# Mutating an antibody Fv against CutA

The target is divalent-cation tolerance protein CutA from Pseudomonadota.

Target sequence: MVEEADEPVFIYTTFATREAAAQVGGQLVEERVAACVNIYPGMVSIYSWEGTLEQAEEVGMLVKTRRARAEEAVAALERLHPYDTPAVLVIPTSGGSDNYRRWIKAMTEPAAEPPAAMEPGSESGPDGP

Starting Fv: VH: QVQLQESGPGLVKPSETLSLTCTVSGFSTSWRVIHWVRQAPGKGLEWLGVIINGMNPTYNTPFTSRLTISVDTSKNQFSLKLSSVTAADTAVYYCAREYSLSLVHWGQGTLVTVSS VL: EIVLTQSPDFQSVTPKEKVTITCRASQSVEYLLHWYQQKPDQSPKLLIKHISELLSGIPSRFSGSGSGTDFTLTINSLEAEDAATYYCQQALKKRETFGQGTKLEIK

This is the structural model for those sequences.
């Protein structure tokens, strides 16, 4: 059932705030370039910058998508990310549950086209509970 | 349907601040990324900037000192302010929604004339 | 800044002819090159995204091609309704840019 293009990949990235991660992650899911994103607050980053050991609180985000959408997801992350040079790393998977892999594929199938702006009051459009 | 509607004063005096709003209808997830583009009469499209809701905007370089783009989540409105305007700022101003890194939905535009 | 230069600036064309518009980027924009159509007194309309992907409802006479720095919009059999100004746009960088536009008029 699983084509190489359909194999799940993770994309790891980090943000300064949970709010930024949620906005960018939400856009990726809305555009269907990600099946979901997991956001991990409370992360401490330690790194060297210009000869000084730095420490900062950051938020990790794991983007779950498939190989066929990874290039597009990386481009979206780089464009939407608040950092000039964000950490954006693609992590391949070596397998997983068939049901979960099928779900990732289903959730990352491109939308046909954006809805026409002239369709008034569509019952299938965005509607809150 | 996602719809965008620009509104503003139509006429602004030189040296004053041009203020516009873009009202987005639909759920908040449908208006995360909004761009502003303007077009002087008879001229081409000029990209002004972009904002992701809840994040700092990015501006076209010539406008960084005069342009403010913001969002008011309580009103589902995006705003543009351009200070110290001159006749060169006369244009139709558009807001547009980004989807798949392209501008898929555009408002109808609003003409702002800078004249004494 | 990535500069997009379109050619030609203006072209007077005959219906049913093939029309080619080019867009050249000052540096690679990878696949993030889009084409917009703007008819008189209307908002711009996205025609083609990501070099060659036609939007729903766009006639198949329109096509896009190219890579990296050199891109082409083609109208294979021009219709009178295609009289408009066409813009390319790059979305690789956060600061996006448009080409200067190509105006097509019907003879």
């Amino acid at each position: 059932m699983v084509e190489e293009a359909d194999e799940p990949v993770f994309i790891y990235t980090t943000f300064a705030t949970r709010e930024a991660a949620a906005q960018v992650g939400g856009q990726l899911v809305e555009e269907r370039v990600a099946a979901c994103v997991n956001i991990y607050p409370g992360m401490v980053s330690i790194y060297s910058w210009e000869g000084t050991l730095e420490q900062a609180e950051e938020v990790g985000m794991l983007v779950k998508t498939r190989r066929a959408r990874a290039e597009e997801a990386v481009a979206a992350l780089e464009r939407l990310h608040p950092y000039d040079t964000p950490a954006v790393l693609v992590i391949p998977t070596s397998g997983g549950s068939d049901n979960y892999r099928r779900w990732i594929k289903a959730m990352t199938e491109p939308a046909a086209e954006p809805p026409a702006a002239m369709e008034p009051g569509s019952e299938s459009g965005p509607d809150g509970p | 349907q996602v719809q965008l509607q620009e509104s503003g004063p139509g006429l602004v005096k030189p040296s004053e601040t041009l203020s516009l709003t873009c009202t987005v209808s639909g759920f908040s997830t449908s208006w995360r990324v909004i761009h502003w583009v303007r077009q002087a009469p008879g001229k081409g499209l000029e990209w002004l900037g972009v904002i992701i809701n809840g994040m700092n905007p990015t501006y076209n370089t010539p406008f960084t000192s005069r342009l403010t783009i913001s969002v008011d989540t309580s009103k589902n409105q995006f705003s543009l302010k351009l200070s110290s305007v001159t006749a060169a700022d006369t244009a139709v101003y558009y807001c547009a929604r980004e989807y798949s890194l392209s501008l898929v939905h555009w408002g109808q535009g609003t003409l702002v004339t800078v004249s004494s | 800044e990535i500069v997009l230069t379109q050619s030609p600036d203006f072209q007077s064309v005959t219906p049913k002819e093939k029309v080619t518009i080019t867009c050249r980027a000052s540096q690679s924009v990878e696949y993030l090159l889009h084409w917009y159509q703007q008819k008189p007194d209307q908002s711009p309309k996205l025609l083609i995204k990501h070099i060659s992907e036609l939007l729903s409802g766009i006639p198949s006479r329109f096509s896009g091609s190219g890579s990296g720095t050199d891109f082409t919009l083609t109208i294979n059999s021009l219709e009178a309704e295609d009289a408009a100004t066409y813009y390319c746009q790059q979305a690789l960088k956060k600061r996006e840019t448009f080409g200067q536009g190509t105006k097509l008029e019907i003879k």

Every structure and binding effect described here is a computational prediction, not a measurement.

## CDR-H3 and the rim of the site

S to D at position H:100 yields a much looser predicted binder of CutA. (Numbering is sequential along each chain; H: and L: mark the binder's heavy and light chains, and unprefixed residues are the target's.) The serine's backbone hydrogen-bonds to E31, whereas the mutant cannot be placed reliably. A carboxylate beside E31 and E72 is probably repelled. The starting Fv remains the reference, the best design so far, on which each mutant is built.

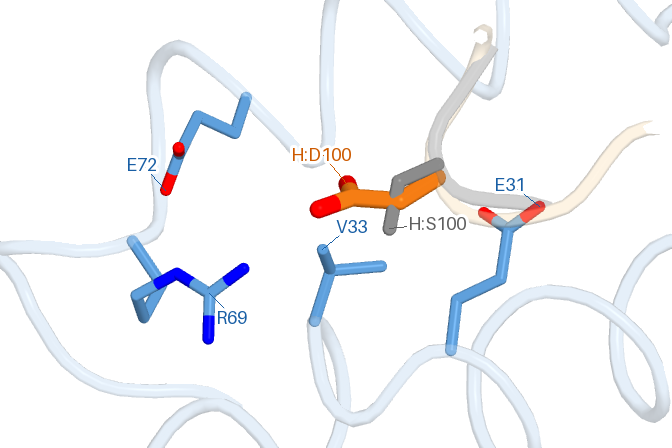
S to D at H:100 near target E31, V33, R69 and E72, with the old side chain gray, the new one orange and the target blue. Only one of the repeated predictions is pictured each time, with dashes for its possible hydrogen bonds; a bond that most other predictions lack is treated as absent in the text.

Predicted affinity for the mutant with L to F at position L:55 stays about the same. Both side chains rest on P114, so the ring seems to add little over leucine. A new hydrogen bond from H:W31 to the A116 backbone brings no evident benefit, and the leucine stays.

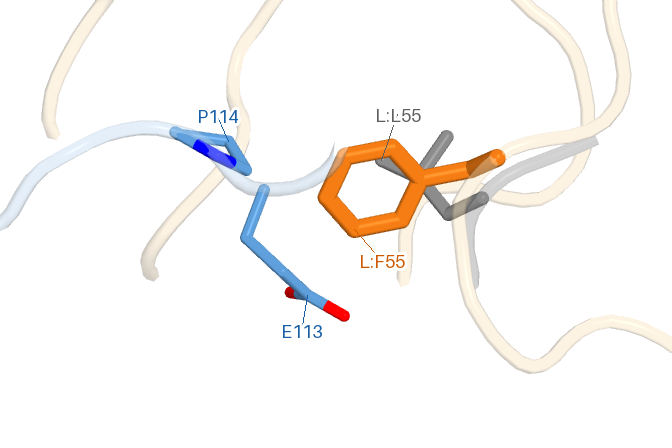
L to F at L:55, with target E113 and P114.

With the reference as the baseline, N to L at position H:53 leaves computed affinity roughly level. The asparagine only grazes Q23, while leucine packs against it. Elsewhere, L:Y31 gains A75 and H:V33 loses L80, changes that may cancel. The mutation is not kept.

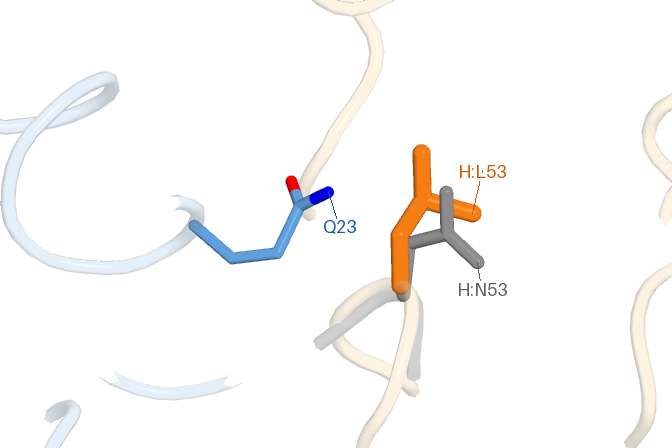
N to L at H:53, with target Q23.

## The heavy-chain loops over the helices

The mutant with T to A at position H:29 seems, in the model, to bind far less strongly than the reference. The threonine hardly reaches E30, yet without it no convincing complex forms. Contacts do not explain this; the threonine may help shape CDR-H1.

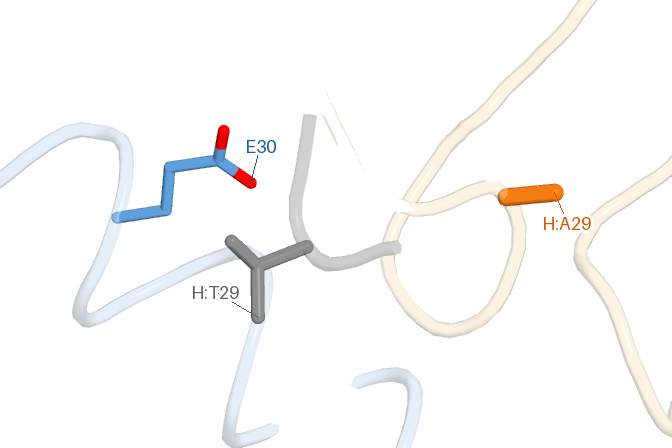
T to A at H:29 near target E30, with the mutant laid onto the earlier design's pose.

For L to F at position H:101, predicted affinity is lower than that of the reference. The ring meets A75, A76 and R79 just as leucine does, but H:V33 loses its contact with L80. The shallow surface over these alanines probably suits leucine better than a bulkier, rigid ring.

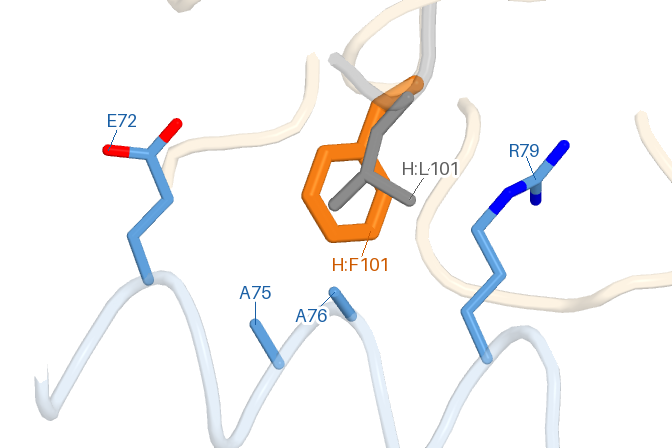
L to F at H:101, with target E72, A75, A76 and R79.

The binder bearing V to N at position H:33 and L to R at position L:55 is expected to stick far worse than the reference. The valine lies against Q27 and L80, and the leucine against P114; the double mutant has no dependable pose. Both mutations put polar groups on largely nonpolar contacts, and either could be responsible.

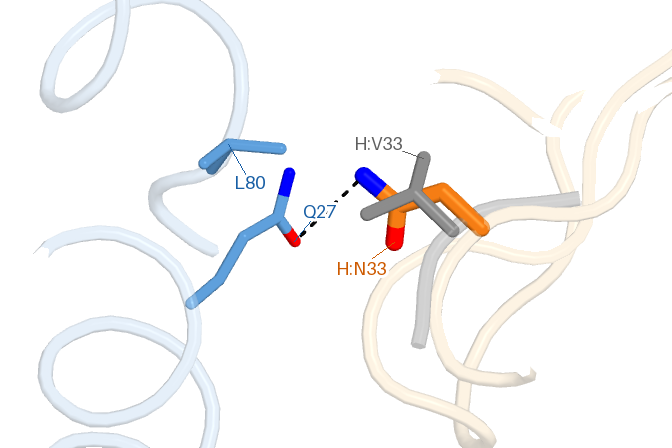
V to N at H:33, with target Q27 and L80.

R to Y at position H:32 yields a much looser binder in the prediction. The arginine hydrogen-bonds to Q23, lies along G26 and Q27, and forms a salt bridge with E30. Tyrosine has neither its charge nor its flexible reach, which likely explains why the docking becomes uncertain.

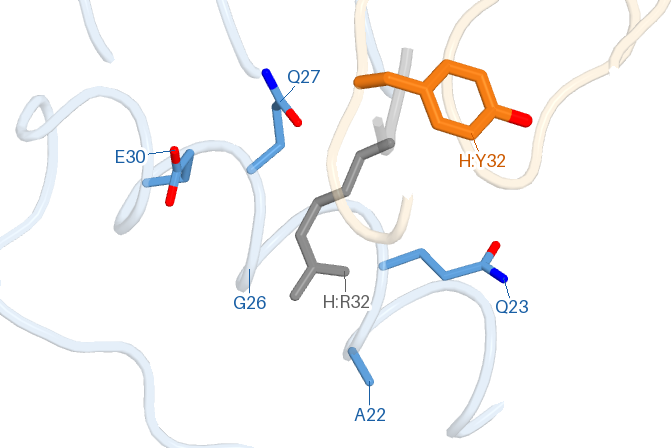
R to Y at H:32, with target Q23, G26, Q27 and E30.

Predicted affinity for the mutant with S to K at position H:30 falls steeply. The serine only brushes E30, and although lysine might seem a natural partner for that acid, no reliable complex emerges. The contacts offer no explanation; perhaps the loop needs a small residue here. None of the mutations so far is carried forward.

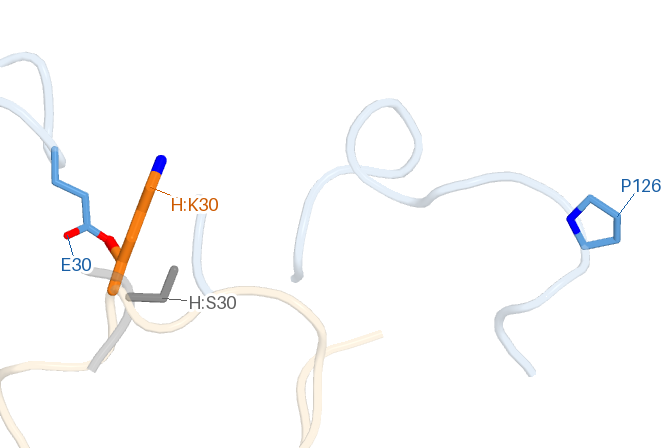
S to K at H:30, with target E30 and P126.

## Around the glutamates facing CDR-H3

Against the reference, S to R at position H:100 together with A to S at position L:91 raises predicted affinity. H:R100 keeps the backbone hydrogen bond to E31, packs against that residue and forms salt bridges with E72 and E113, despite the nearby positive charge of R69. L:S91 preserves the backbone bond to R79. Elsewhere, H:Q1 and H:Q3 reach M118 and the H:S30 backbone bonds to E30, while H:R32 loses its salt bridge and H:Y99 its contacts with E30. Arginine plausibly suits this acidic patch, but neither mutation can be credited alone. The double mutant becomes the reference.

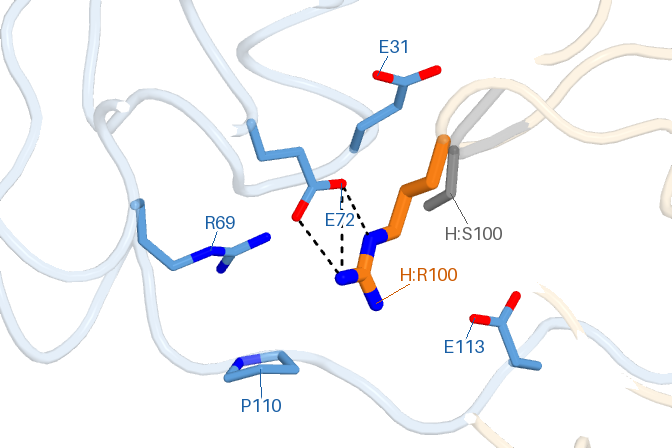
S to R at H:100, with target E31, R69, E72 and E113.

It seems that the mutant with R to N at position H:100 has about the same modelled affinity as the reference. Asparagine gives up the salt bridges but keeps the E31 contacts and adds a hydrogen bond to the E31 backbone. The Fv shifts, returning H:R32 and H:Y99 to their earlier hold on E30 and releasing M118. The arginine's charge thus looks dispensable, though H:R100 is retained.

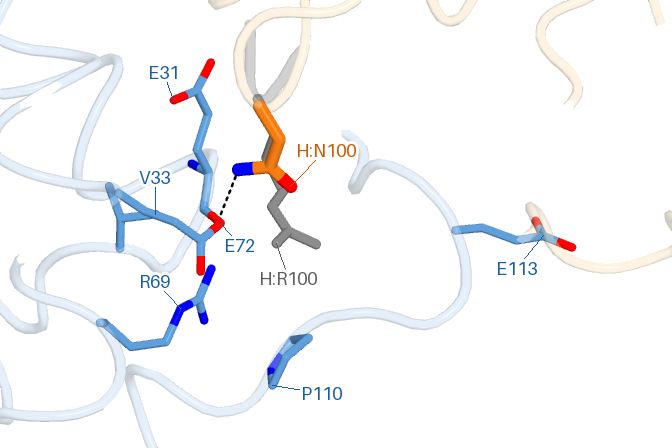
R to N at H:100, with target E31, R69, E72 and E113.

With Y to F at position H:99, computed affinity is much the same as that of the reference. Tyrosine packs against E31, E113 and P114; phenylalanine trades E113 for E30, and H:R32 regains its salt bridge. The ring appears to matter more than the hydroxyl. Tyrosine stays.

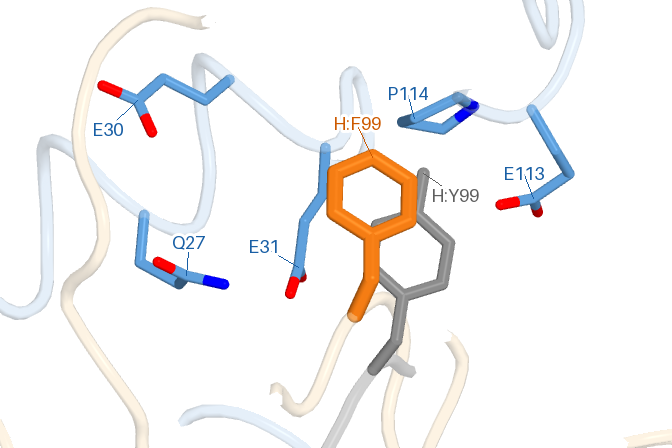
Y to F at H:99, with target E30, E31, E113 and P114.

The binder bearing M to V at position H:55 and Y to K at position H:99 is predicted to hold CutA far worse than the reference, and its placement is unreliable. Valine is probably too short to span A20, V24 and P82 as methionine does, while lysine lacks the flat face that tyrosine offers E31, E113 and P114. The two effects cannot be separated, and both mutations are dropped.

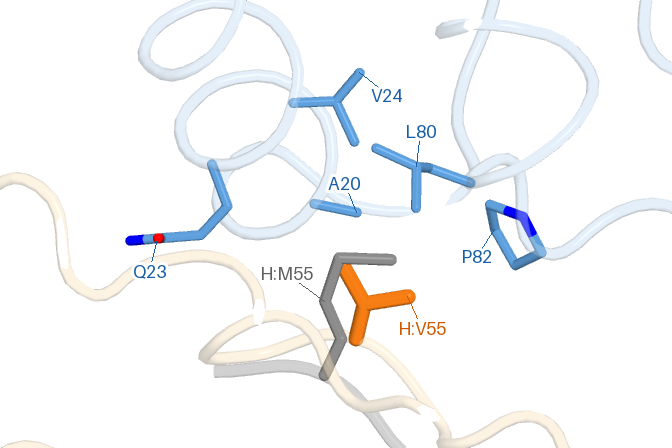
M to V at H:55, with target A20, V24, L80 and P82.

## The E71 to L80 helix and CDR-H1

L to K at position L:92 yields a tighter predicted binder. Leucine skims R79, and lysine makes only glancing contact with E78 and R79. The pose shifts: H:R32 recovers its salt bridge to E30, H:Y99 meets P115 and L:S56 meets E113, while the M118 contacts and the H:S30 bond disappear. Attraction to E78 may contribute, as may the reseating itself. This mutant becomes the reference.

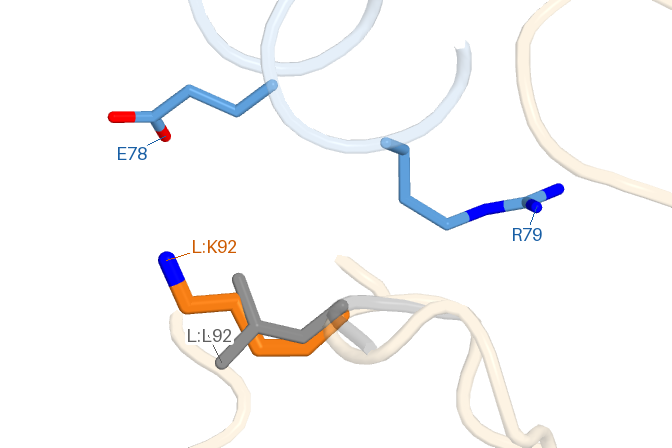
L to K at L:92, with target E78 and R79.

Predicted affinity for the mutant with V to F at position H:33 drops sharply. Valine touches Q27 in the reference, and phenylalanine reaches L80 as well. But the Fv moves, and although H:T29 gains a hydrogen bond to E30, H:R32 comes off Q27 and H:Y99 off P115. The ring probably acts as a wedge, and valine stays.

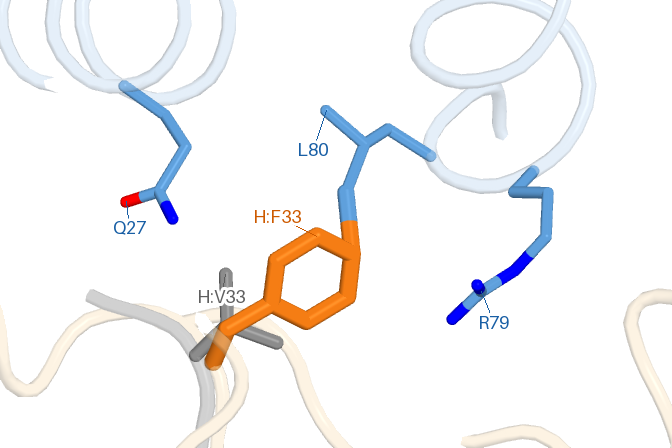
V to F at H:33, with target Q27, R79 and L80.

Relative to the reference, S to I at position H:28 keeps expected affinity near baseline. Serine just reaches A117, and isoleucine finds no consistent partner, suggesting a peripheral position. L:S56 loses E113 at no apparent cost. The mutation is not adopted.

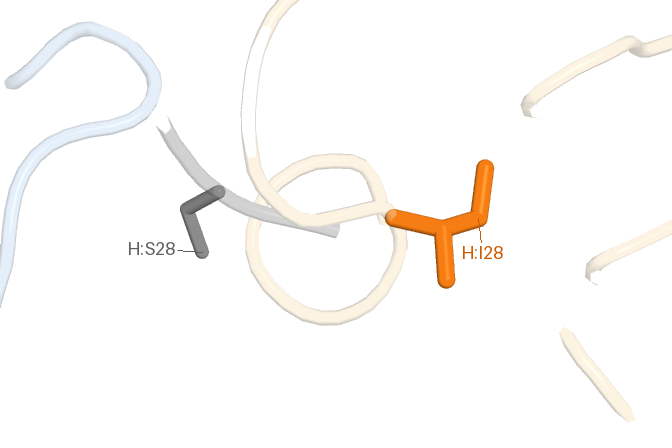
S to I at H:28, with the old binder laid onto the new pose and no target residue near enough to draw.

The mutant with Y to F at position L:31 appears, by prediction, to bind more strongly than the reference. Tyrosine lies against E71 and A75; phenylalanine adds E72, which L:H50 now touches too. Losing the hydroxyl may let the ring settle closer to the helix without burying a polar group. The mutation is kept.

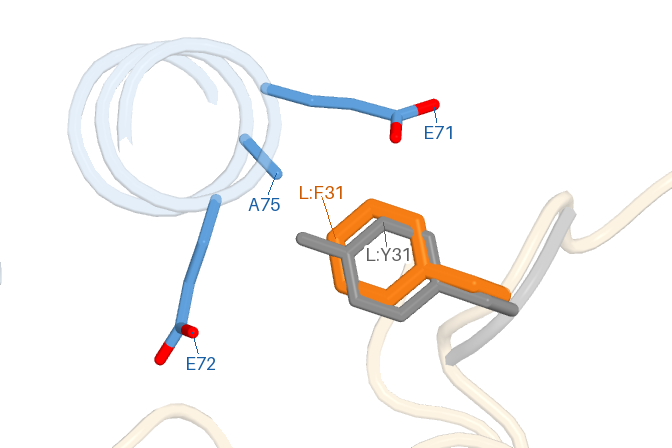
Y to F at L:31, with target E71, E72 and A75.

## The whole interface

The best design carries S to R at H:100, A to S at L:91, L to K at L:92 and Y to F at L:31. Its interface is modelled with confidence, and it is predicted to bind far better than the starting Fv.

Final Fv: VH: QVQLQESGPGLVKPSETLSLTCTVSGFSTSWRVIHWVRQAPGKGLEWLGVIINGMNPTYNTPFTSRLTISVDTSKNQFSLKLSSVTAADTAVYYCAREYRLSLVHWGQGTLVTVSS VL: EIVLTQSPDFQSVTPKEKVTITCRASQSVEFLLHWYQQKPDQSPKLLIKHISELLSGIPSRFSGSGSGTDFTLTINSLEAEDAATYYCQQSKKKRETFGQGTKLEIK

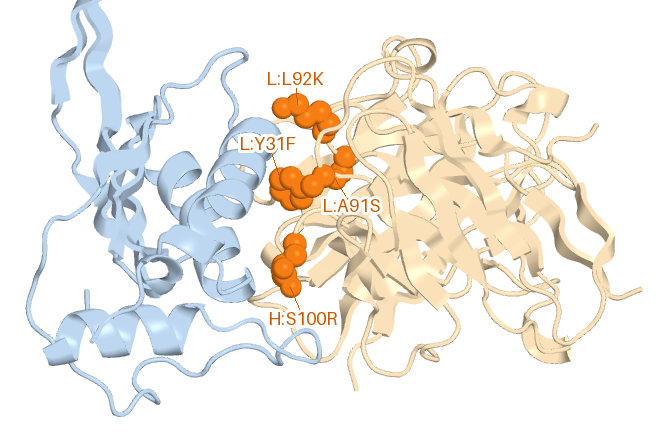
The final complex, with the target pale blue, the binder pale orange and side chains that differ from the start as orange spheres.

The predictions favor a binder that matches the charges on CutA's helices: H:R32 against E30, H:E98 and L:E96 against R79, and L:K92, which in the final model forms a salt bridge with E78. At H:100, where the backbone holds E31, they accept arginine or asparagine alongside L:S91 and strongly disfavor aspartate in the starting Fv.

For packing, they favor nonpolar side chains of fitting size: valine at H:33, leucine at H:101 and phenylalanine at L:31. Methionine at H:55 and an aromatic ring at H:99 look worth preserving, though they are only ever removed together. The predictions argue against phenylalanine at H:33 or H:101, tyrosine at H:32, and casual changes to H:T29 and H:S30, which appear to matter more than their slight contacts suggest.